# Reshaping a nanobody's contact surface on an anti-sigma factor antagonist

One valine gives this site its character: a greasy side chain that several parts of the binder reach at once. It belongs to a bacterial anti-sigma factor antagonist, the target here, and the binder is a nanobody. Structures and binding verdicts alike were computed, not measured, so whether any design really binds is unknown.

Target sequence: MAEVKYTFSELLVTGKTNPIKLIALEGILDESNADDFAPKIYEVIEQMPNETSVIIDLEKLSYMNSKSIGYIADYYNKVSAKGGKIIIAKPARNVKETLCVVGLDQMIPFTQTLEEAKLQA

Starting nanobody, numbered sequentially along the chain: QVQLQESGGGLVQAGGSLRLSCAASGRTDSTHLMGWFRQAPGKEREFVAAIFISIGATNYADSVKGRFTISRDNAKNTVYLQMNSLKPEDTAVYYCAALTDEGGSRDQWYWGQGTQVTVSS

Modelled complex:
Amino acid sequence: MAEVKYTFSELLVTGKTNPIKLIALEGILDESNADDFAPKIYEVIEQMPNETSVIIDLEKLSYMNSKSIGYIADYYNKVSAKGGKIIIAKPARNVKETLCVVGLDQMIPFTQTLEEAKLQA
Amino acid sequence: QVQLQESGGGLVQAGGSLRLSCAASGRTDSTHLMGWFRQAPGKEREFVAAIFISIGATNYADSVKGRFTISRDNAKNTVYLQMNSLKPEDTAVYYCAALTDEGGSRDQWYWGQGTQVTVSS
Repeated sequence: MAEVKYTFSELLVTGKTNPIKLIALEGILDESNADDFAPKIYEVIEQMPNETSVIIDLEKLSYMNSKSIGYIADYYNKVSAKGGKIIIAKPARNVKETLCVVGLDQMIPFTQTLEEAKLQA
Repeated sequence: QVQLQESGGGLVQAGGSLRLSCAASGRTDSTHLMGWFRQAPGKEREFVAAIFISIGATNYADSVKGRFTISRDNAKNTVYLQMNSLKPEDTAVYYCAALTDEGGSRDQWYWGQGTQVTVSS
């Protein structure tokens, strides 16, 4: 059974009304855990104020299956509907390649560092 | 194994409409994403639209938003691309694609043979 670990936190950025939501993931998102994990992210998005940005830090996530990629696309739609931005920081090459093939790179910034993600949020 | 068969391409005048179909067969129960990509002469293949099967979410390239609609008929394992307000720059070979969970933390892309769409000015 695959394991995913996660941390939810907030970042204060000068000039922004709302803190940035930071979600850091570690391990593997696959068929065994994707449906159980996704509601945790939906809850964060639902409870946050309008115009709140979200950074998903994927540095320690080694794999993401196609179902989990679908959840990422849906998070983007929901965050955008509330006037916020979603940014993916430090995806592994294999994860980034899959996300890019389905066109998420046209809508979601991918950054090499967390500091770059903060600047774009 | 998944096999994809596109249909519906052709020649149309600018401002016109076409509907592309993609019928999927084989092991379709582990396919979580289907979509459309296109490749114009001398250009790289680019993302057009995707539908995420399990959650029903859709995603579009900026160049087609508001003009193209992706949809699915679950009973027929068929995905459609309704293309309205066509422009000469939409001229391309359109490919259907599916991303299927192969198990063992591995996904596999399957591609159709492509269907030509030509938009005359």

The valine is target V102. In the starting model, the binder's L33, F47 and W109 packed against it, and N59 hydrogen-bonded to its backbone. Beside it, F37 and W109 covered target V101. From CDR2, F52 and I55 lay against a helix, touching I69, G70, Y71, A73 and D74. The rest of the site was more polar. Binder H32 and L99 met target S66, while CDR3 residues D101, S105, R106 and D107 worked around target E31, Y63, N65 and S66.

Each variant below was built on the current lead, meaning the best design up to that point, and compared with it. The first lead was the starting nanobody.

## 1. I55Y

The I55Y variant was likely, relative to the current lead, to be strongly detrimental to binding the target. I55 sits in CDR2, where its compact, hydrophobic side chain packed on target G70, Y71 and D74. The model gave no dependable position for Y55, so its new contacts cannot be read. A plausible reason is that a larger, partly polar side chain suited this spot less well than isoleucine. The lead was unchanged.

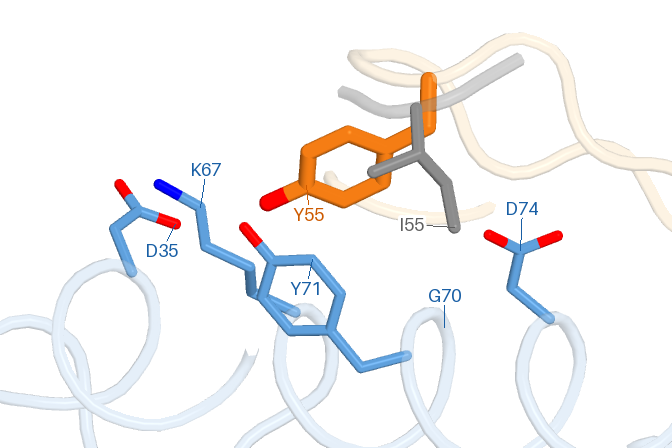
Close-up of I55Y laid onto the earlier design's pose, with the old side chain in gray, the new one in orange and target residues, including K67, G70, Y71 and D74, in blue. Dashes in these pictures mark polar contacts in a single prediction; the text follows the consensus of the predictions, so the two can differ.

## 2. H32Q

The H32Q variant was scored against the current lead, and its predicted binding was judged worse. In CDR1, H32 had packed on target S66 and K67. No reliable placement emerged for Q32, so that packing could not be shown to survive. Glutamine's long, flexible side chain may have found it harder to hold a settled contact here, though this is only an inference. The starting nanobody remained the lead.

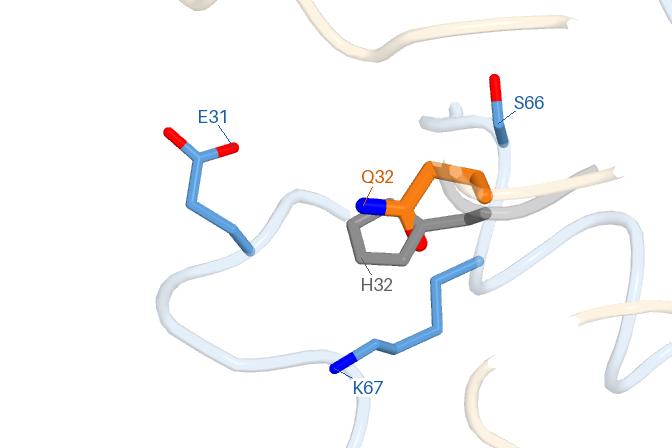
Close-up of H32Q with target residues E31, S66 and K67.

## 3. R106I

Predicted binding to the target was examined for the R106I variant, and the result was a loss relative to the current lead. R106, in CDR3, had used its backbone, not its charged side chain, to hydrogen-bond to target Y63. I106 could not be placed with confidence. Isoleucine has a backbone too, so the contacts do not fully explain the loss; a shift in how the loop settled is one possibility. The lead stayed as it was.

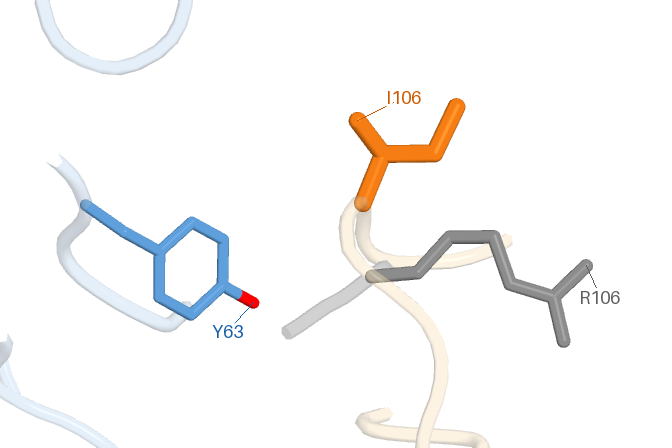
Close-up of R106I with target residue Y63.

## 4. H32N + D107E

The H32N + D107E variant was likely, relative to the current lead, to be beneficial for binding the target. In CDR1, N32 kept the packing of H32 on target S66 and K67 and added a hydrogen bond to S66. In CDR3, D107 had hydrogen-bonded to Y63 and to the backbone of S66. E107 gave up the Y63 bond, kept the backbone one, and added packing on N65 and S66 plus a hydrogen bond to S66 itself. Elsewhere, the binder's D101 lost its hydrogen bond to N65.

More polar contact with S66 is a reasonable explanation, but the two replacements came together and their shares cannot be separated. Both were carried forward in the new lead.

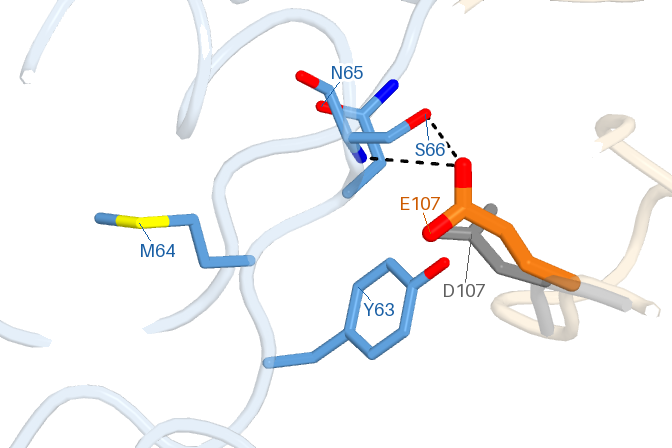
Close-up of D107E with target residues Y63, M64, N65 and S66.

## 5. S105R

The S105R variant was scored against the current lead, and its predicted binding was judged better. S105, in CDR3, had only packed on target Y63. R105 kept that contact, extended the packing to I28, and formed a salt bridge with D30. A positive charge meeting an acidic residue probably accounts for much of the predicted gain. S105R joined the lead.

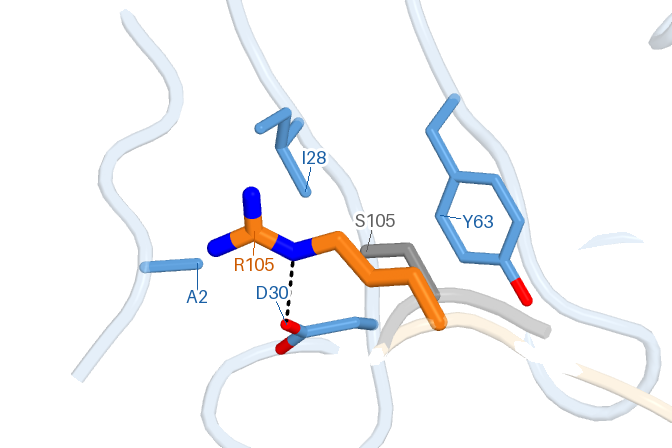
Close-up of S105R with target residues A2, I28, D30 and Y63.

## 6. L99G + D101F

Predicted binding was examined for the L99G + D101F variant, and the result was a large loss relative to the current lead. Both positions lie in CDR3. L99 had packed on target S66, while D101 sat close to E31, a residue of like charge. Neither G99 nor F101 could be placed dependably. Glycine has no side chain with which to replace leucine's packing, which may have contributed, but the pair does not reveal how much either replacement mattered. Neither was kept.

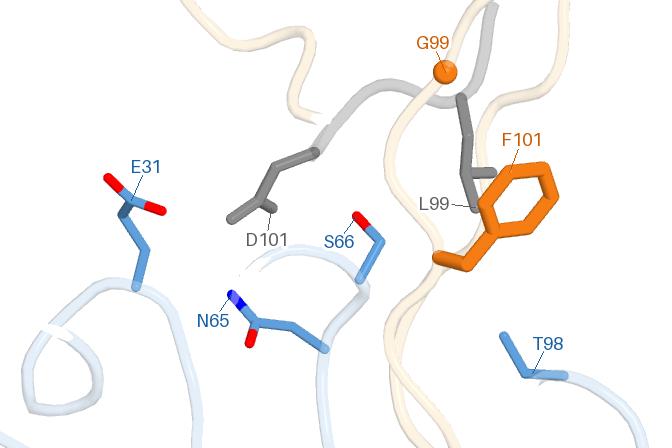
Close-up of D101F + L99G laid onto the earlier design's pose, with target residues E31, N65, S66 and T98.

## 7. N32L

The N32L variant was likely, relative to the current lead, to be neutral for binding the target. N32 had both packed on target S66 and K67 and hydrogen-bonded to S66; L32 only packed on S66. Around it, the binder's L33, F37 and L99 lost their packing on V102, V101 and S66 respectively, while D62 gained packing on Q106. So many losses might suggest a weaker design, and the contacts do not explain why the prediction came out level. The lead kept N32.

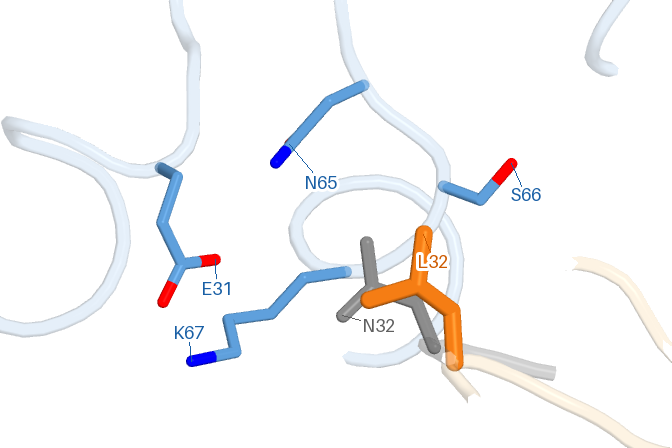
Close-up of N32L with target residues E31, N65, S66 and K67.

## 8. L33V

The L33V variant was scored against the current lead, and its predicted binding was judged equivalent. L33, in CDR1, packed on the central V102. The shorter V33 made only slight contact with V102 and S66. Valine is still hydrophobic, which may be why the thinner contact carried no predicted cost. With no gain to keep, the lead retained L33.

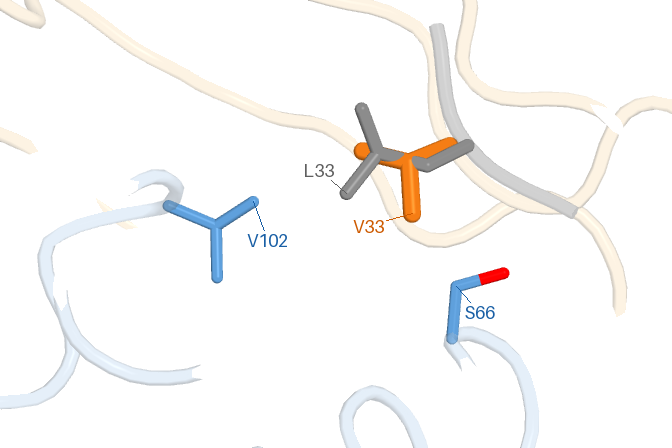
Close-up of L33V with target residues S66 and V102.

## 9. R105K

Predicted binding was examined for the R105K variant, and the result was a loss relative to the current lead. K105 kept the packing of R105 on target I28 and Y63, but the salt bridge with D30 was gone. Lysine is also positively charged, so charge alone was apparently not enough; the lost ionic contact is the likeliest reason for the drop. R105 stayed in the lead.

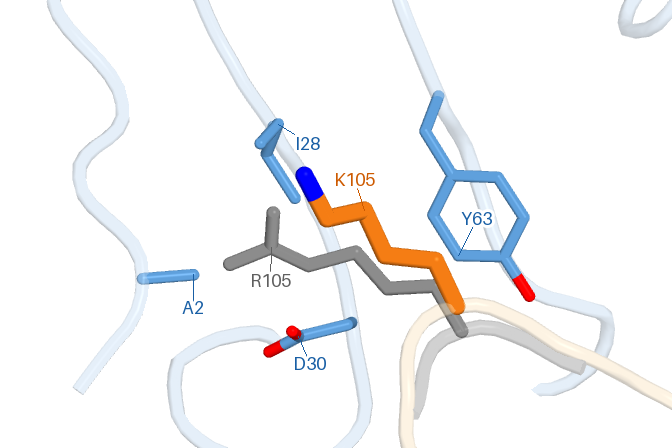
Close-up of R105K with target residues A2, I28, D30 and Y63.

## 10. F52Y

The F52Y variant was likely, relative to the current lead, to be beneficial for binding the target. F52, in CDR2, had packed on target I69, G70, A73 and V102. Y52 kept all of these except V102. Elsewhere, the binder's I55 gained packing on K67, and the backbone of R105 gained a hydrogen bond to Y63.

Tyrosine keeps the aromatic ring and adds a polar hydroxyl, but no new hydrogen bond from Y52 was seen. The gain may therefore lie in the changes around it. F52Y entered the lead.

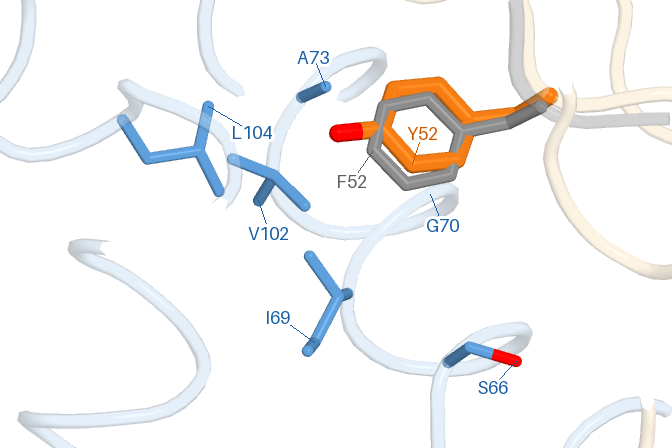
Close-up of F52Y with target residues S66, I69, G70, A73, V102 and L104.

## 11. A57L

The A57L variant was scored against the current lead, and its predicted binding was judged far worse. A57, in CDR2, packed on target D74. L57 packed on both A73 and D74, yet its neighbors lost ground: Y52 no longer packed on A73, I55 no longer packed on K67, and the backbone hydrogen bond from R105 to Y63 disappeared. The extra bulk probably disturbed more than it added. The lead kept A57.

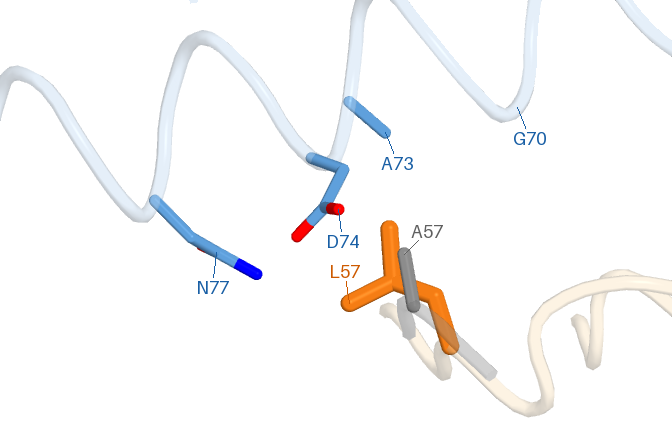
Close-up of A57L with target residues G70, A73, D74 and N77.

## 12. L33I

Predicted binding was examined for the L33I variant, and the result was a large loss relative to the current lead. I33 packed on target S66 and I69 instead of V102. The binder's E107 gained a hydrogen bond to Y63, but Y52 lost its packing on I69, I55 lost its packing on K67, and N59 lost its hydrogen bond to the backbone of V102.

Isoleucine matches leucine in size and greasiness, so shape is the likely difference. Branching near the backbone cannot be the whole account, because valine shares it and had come out level. L33 stayed.

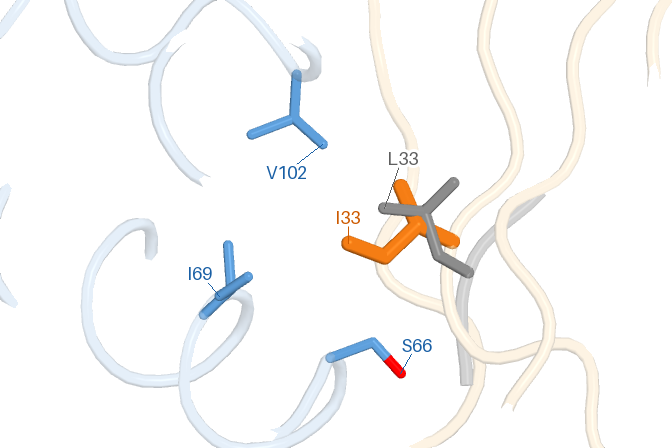
Close-up of L33I with target residues S66, I69 and V102.

## 13. N32Q + I55N

The N32Q + I55N variant was likely, relative to the current lead, to be strongly detrimental to binding the target. Q32 made only glancing contact with target S66 and K67, without the hydrogen bond N32 had made to S66. I55 had packed on K67, G70, Y71 and D74; N55 kept only D74. The backbone bond from R105 to Y63 was lost as well. Polar asparagine is a poor substitute for isoleucine's hydrophobic packing, but with two replacements the blame cannot be divided. The lead was unchanged.

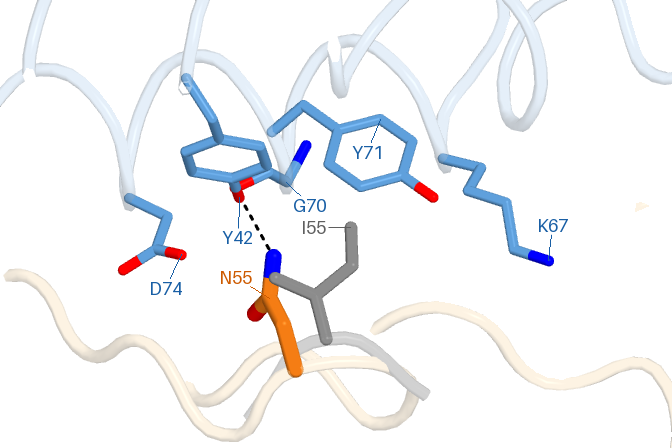
Close-up of I55N with target residues Y42, K67, G70, Y71 and D74.

## 14. A57E + D101E

The A57E + D101E variant was scored against the current lead, and its predicted binding was judged far worse. A57 had packed on target D74, and D101 sat near the like-charged E31. Neither glutamate could be placed reliably. One replacement brought a negative charge to a position beside an acid, and the other retained one near E31, so repulsion is a fair inference. Which position mattered more remains unknown. Neither was kept.

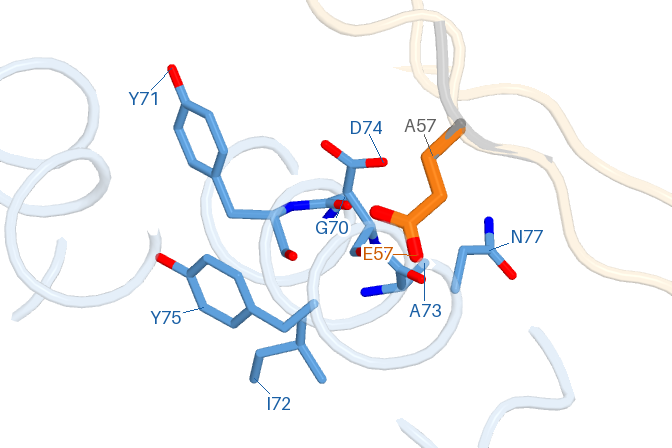
Close-up of A57E laid onto the earlier design's pose, with target residues including G70, A73, D74 and N77.

## 15. G104D

Predicted binding was examined for the G104D variant, and the result was parity with the current lead. G104, in CDR3, had no steady contact with the target, and neither did D104. A side chain that does not meet the target would be expected to change little, which fits the prediction. The lead kept G104.

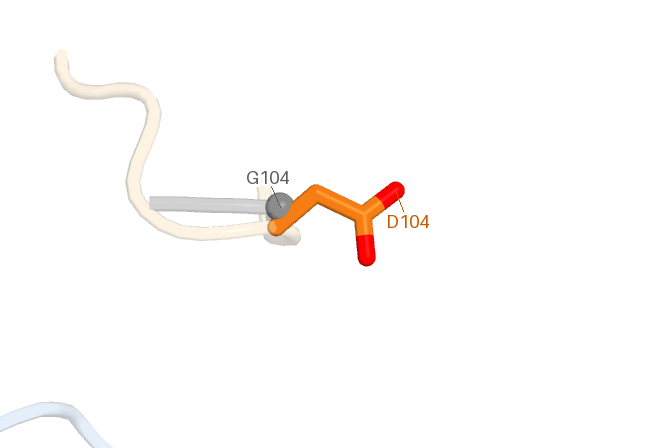
Close-up of G104D, with no target residue close enough to be drawn.

## 16. D101Y

The D101Y variant was likely, relative to the current lead, to be beneficial for binding the target. D101 had placed a negative charge near target E31; Y101 packed on E31 instead. The binder's N32 also gained a hydrogen bond to E31, although E107 now lay close to that same acid, like charge near like charge. Replacing an unfavorable charge with an uncharged aromatic ring is the probable reason for the gain. D101Y was carried forward.

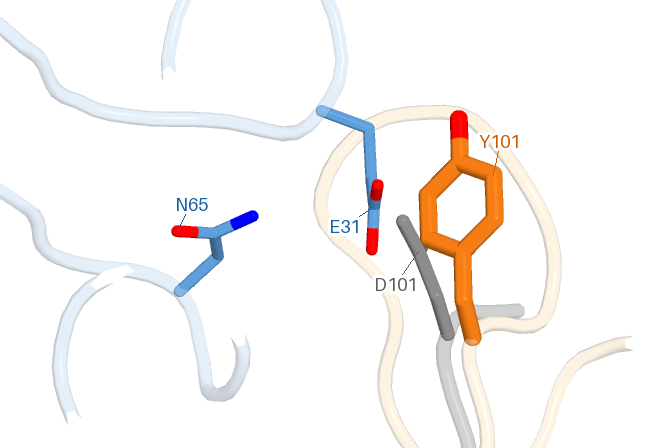
Close-up of D101Y with target residues E31 and N65.

## 17. L33F

The L33F variant was scored against the current lead, and its predicted binding was judged far worse. F33 still packed on target V102, and the binder's N59 gained a hydrogen bond to N77. Against that, N32 lost its hydrogen bond to E31, Y52 its packing on I69, and I55 its packing on K67. The larger aromatic ring may have unsettled the surrounding contacts. L33 remained in the lead.

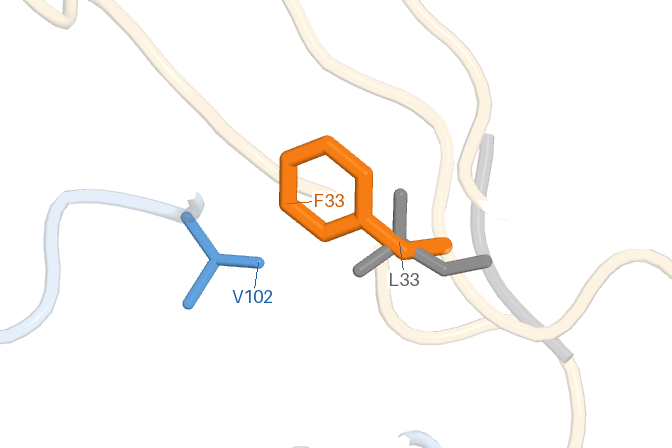
Close-up of L33F with target residue V102.

## 18. E107L

Predicted binding was examined for the E107L variant, and the result was a large loss relative to the current lead. E107 had packed on target N65 and S66 and hydrogen-bonded to both S66 and its backbone, despite lying near the like-charged E31. L107 had no dependable placement. Leucine's side chain cannot form hydrogen bonds, so losing those to S66 is the likely reason. E107 stayed.

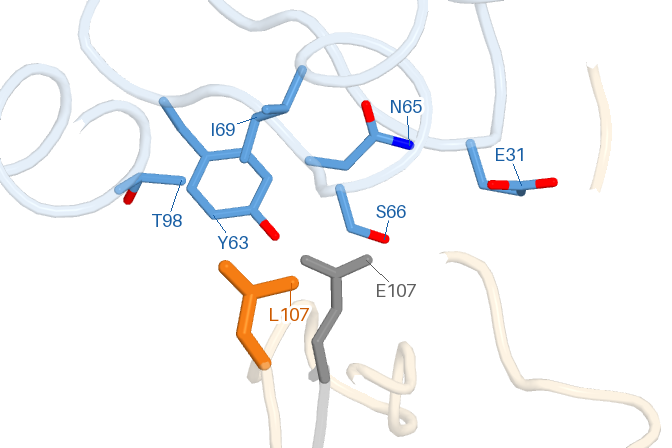
Close-up of E107L with target residues E31, Y63, N65, S66, I69 and T98.

## The best design

The overall best was the lead established by D101Y. It combined H32N, D107E, S105R, F52Y and D101Y, and was predicted to bind far better than the starting nanobody.

Final nanobody: QVQLQESGGGLVQAGGSLRLSCAASGRTDSTNLMGWFRQAPGKEREFVAAIYISIGATNYADSVKGRFTISRDNAKNTVYLQMNSLKPEDTAVYYCAALTYEGGRREQWYWGQGTQVTVSS

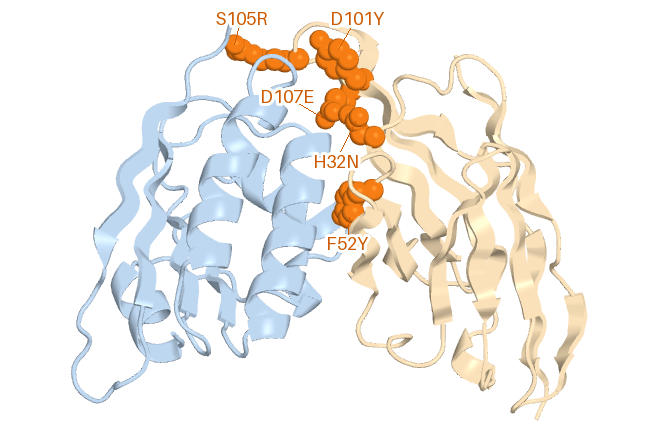
The whole final complex, with the target in pale blue, the binder in pale orange and the side chains that differ from the start shown as orange spheres.

## What this target wants from a binder

The predictions favor a hydrophobic core around target V101 and V102, supplied by the binder's L33, F37, F47 and W109. Of these, only position 33 was tested. Leucine served well there and valine was level, while isoleucine and phenylalanine were predicted to be far worse, so hydrophobicity alone is not enough.

Against the helix running from I69 to D74, they favor an aromatic side chain at 52, with tyrosine ahead of phenylalanine, and isoleucine at 55. Tyrosine at 55 fared far worse; asparagine did too, but only alongside another replacement. Position 57 favors something small. Leucine was costly there, and glutamate is suspect beside D74, though it was tried only in a pair.

Around S66, the predictions favor side chains that can hydrogen-bond. Glutamate at 107 did this well, and leucine there was predicted to be far worse. Asparagine at 32 also bonded to S66, but leucine was level with it, so that bond may not be essential; glutamine looks like a poor choice. Because H32N and D107E arrived together, their separate gains remain unknown.

Near the acids D30 and E31, charge needs care. Arginine at 105 is favored for its salt bridge with D30, and lysine did not match it. At 101, tyrosine was preferred to aspartate beside E31. Phenylalanine and glutamate there were tested only in poorly predicted pairs, so neither has been judged alone. A nearby negative charge is not always ruled out, since E107 appears to earn its place through S66. R106 is better left alone than changed to isoleucine, while position 104, which makes no steady contact, offers little to gain on this evidence.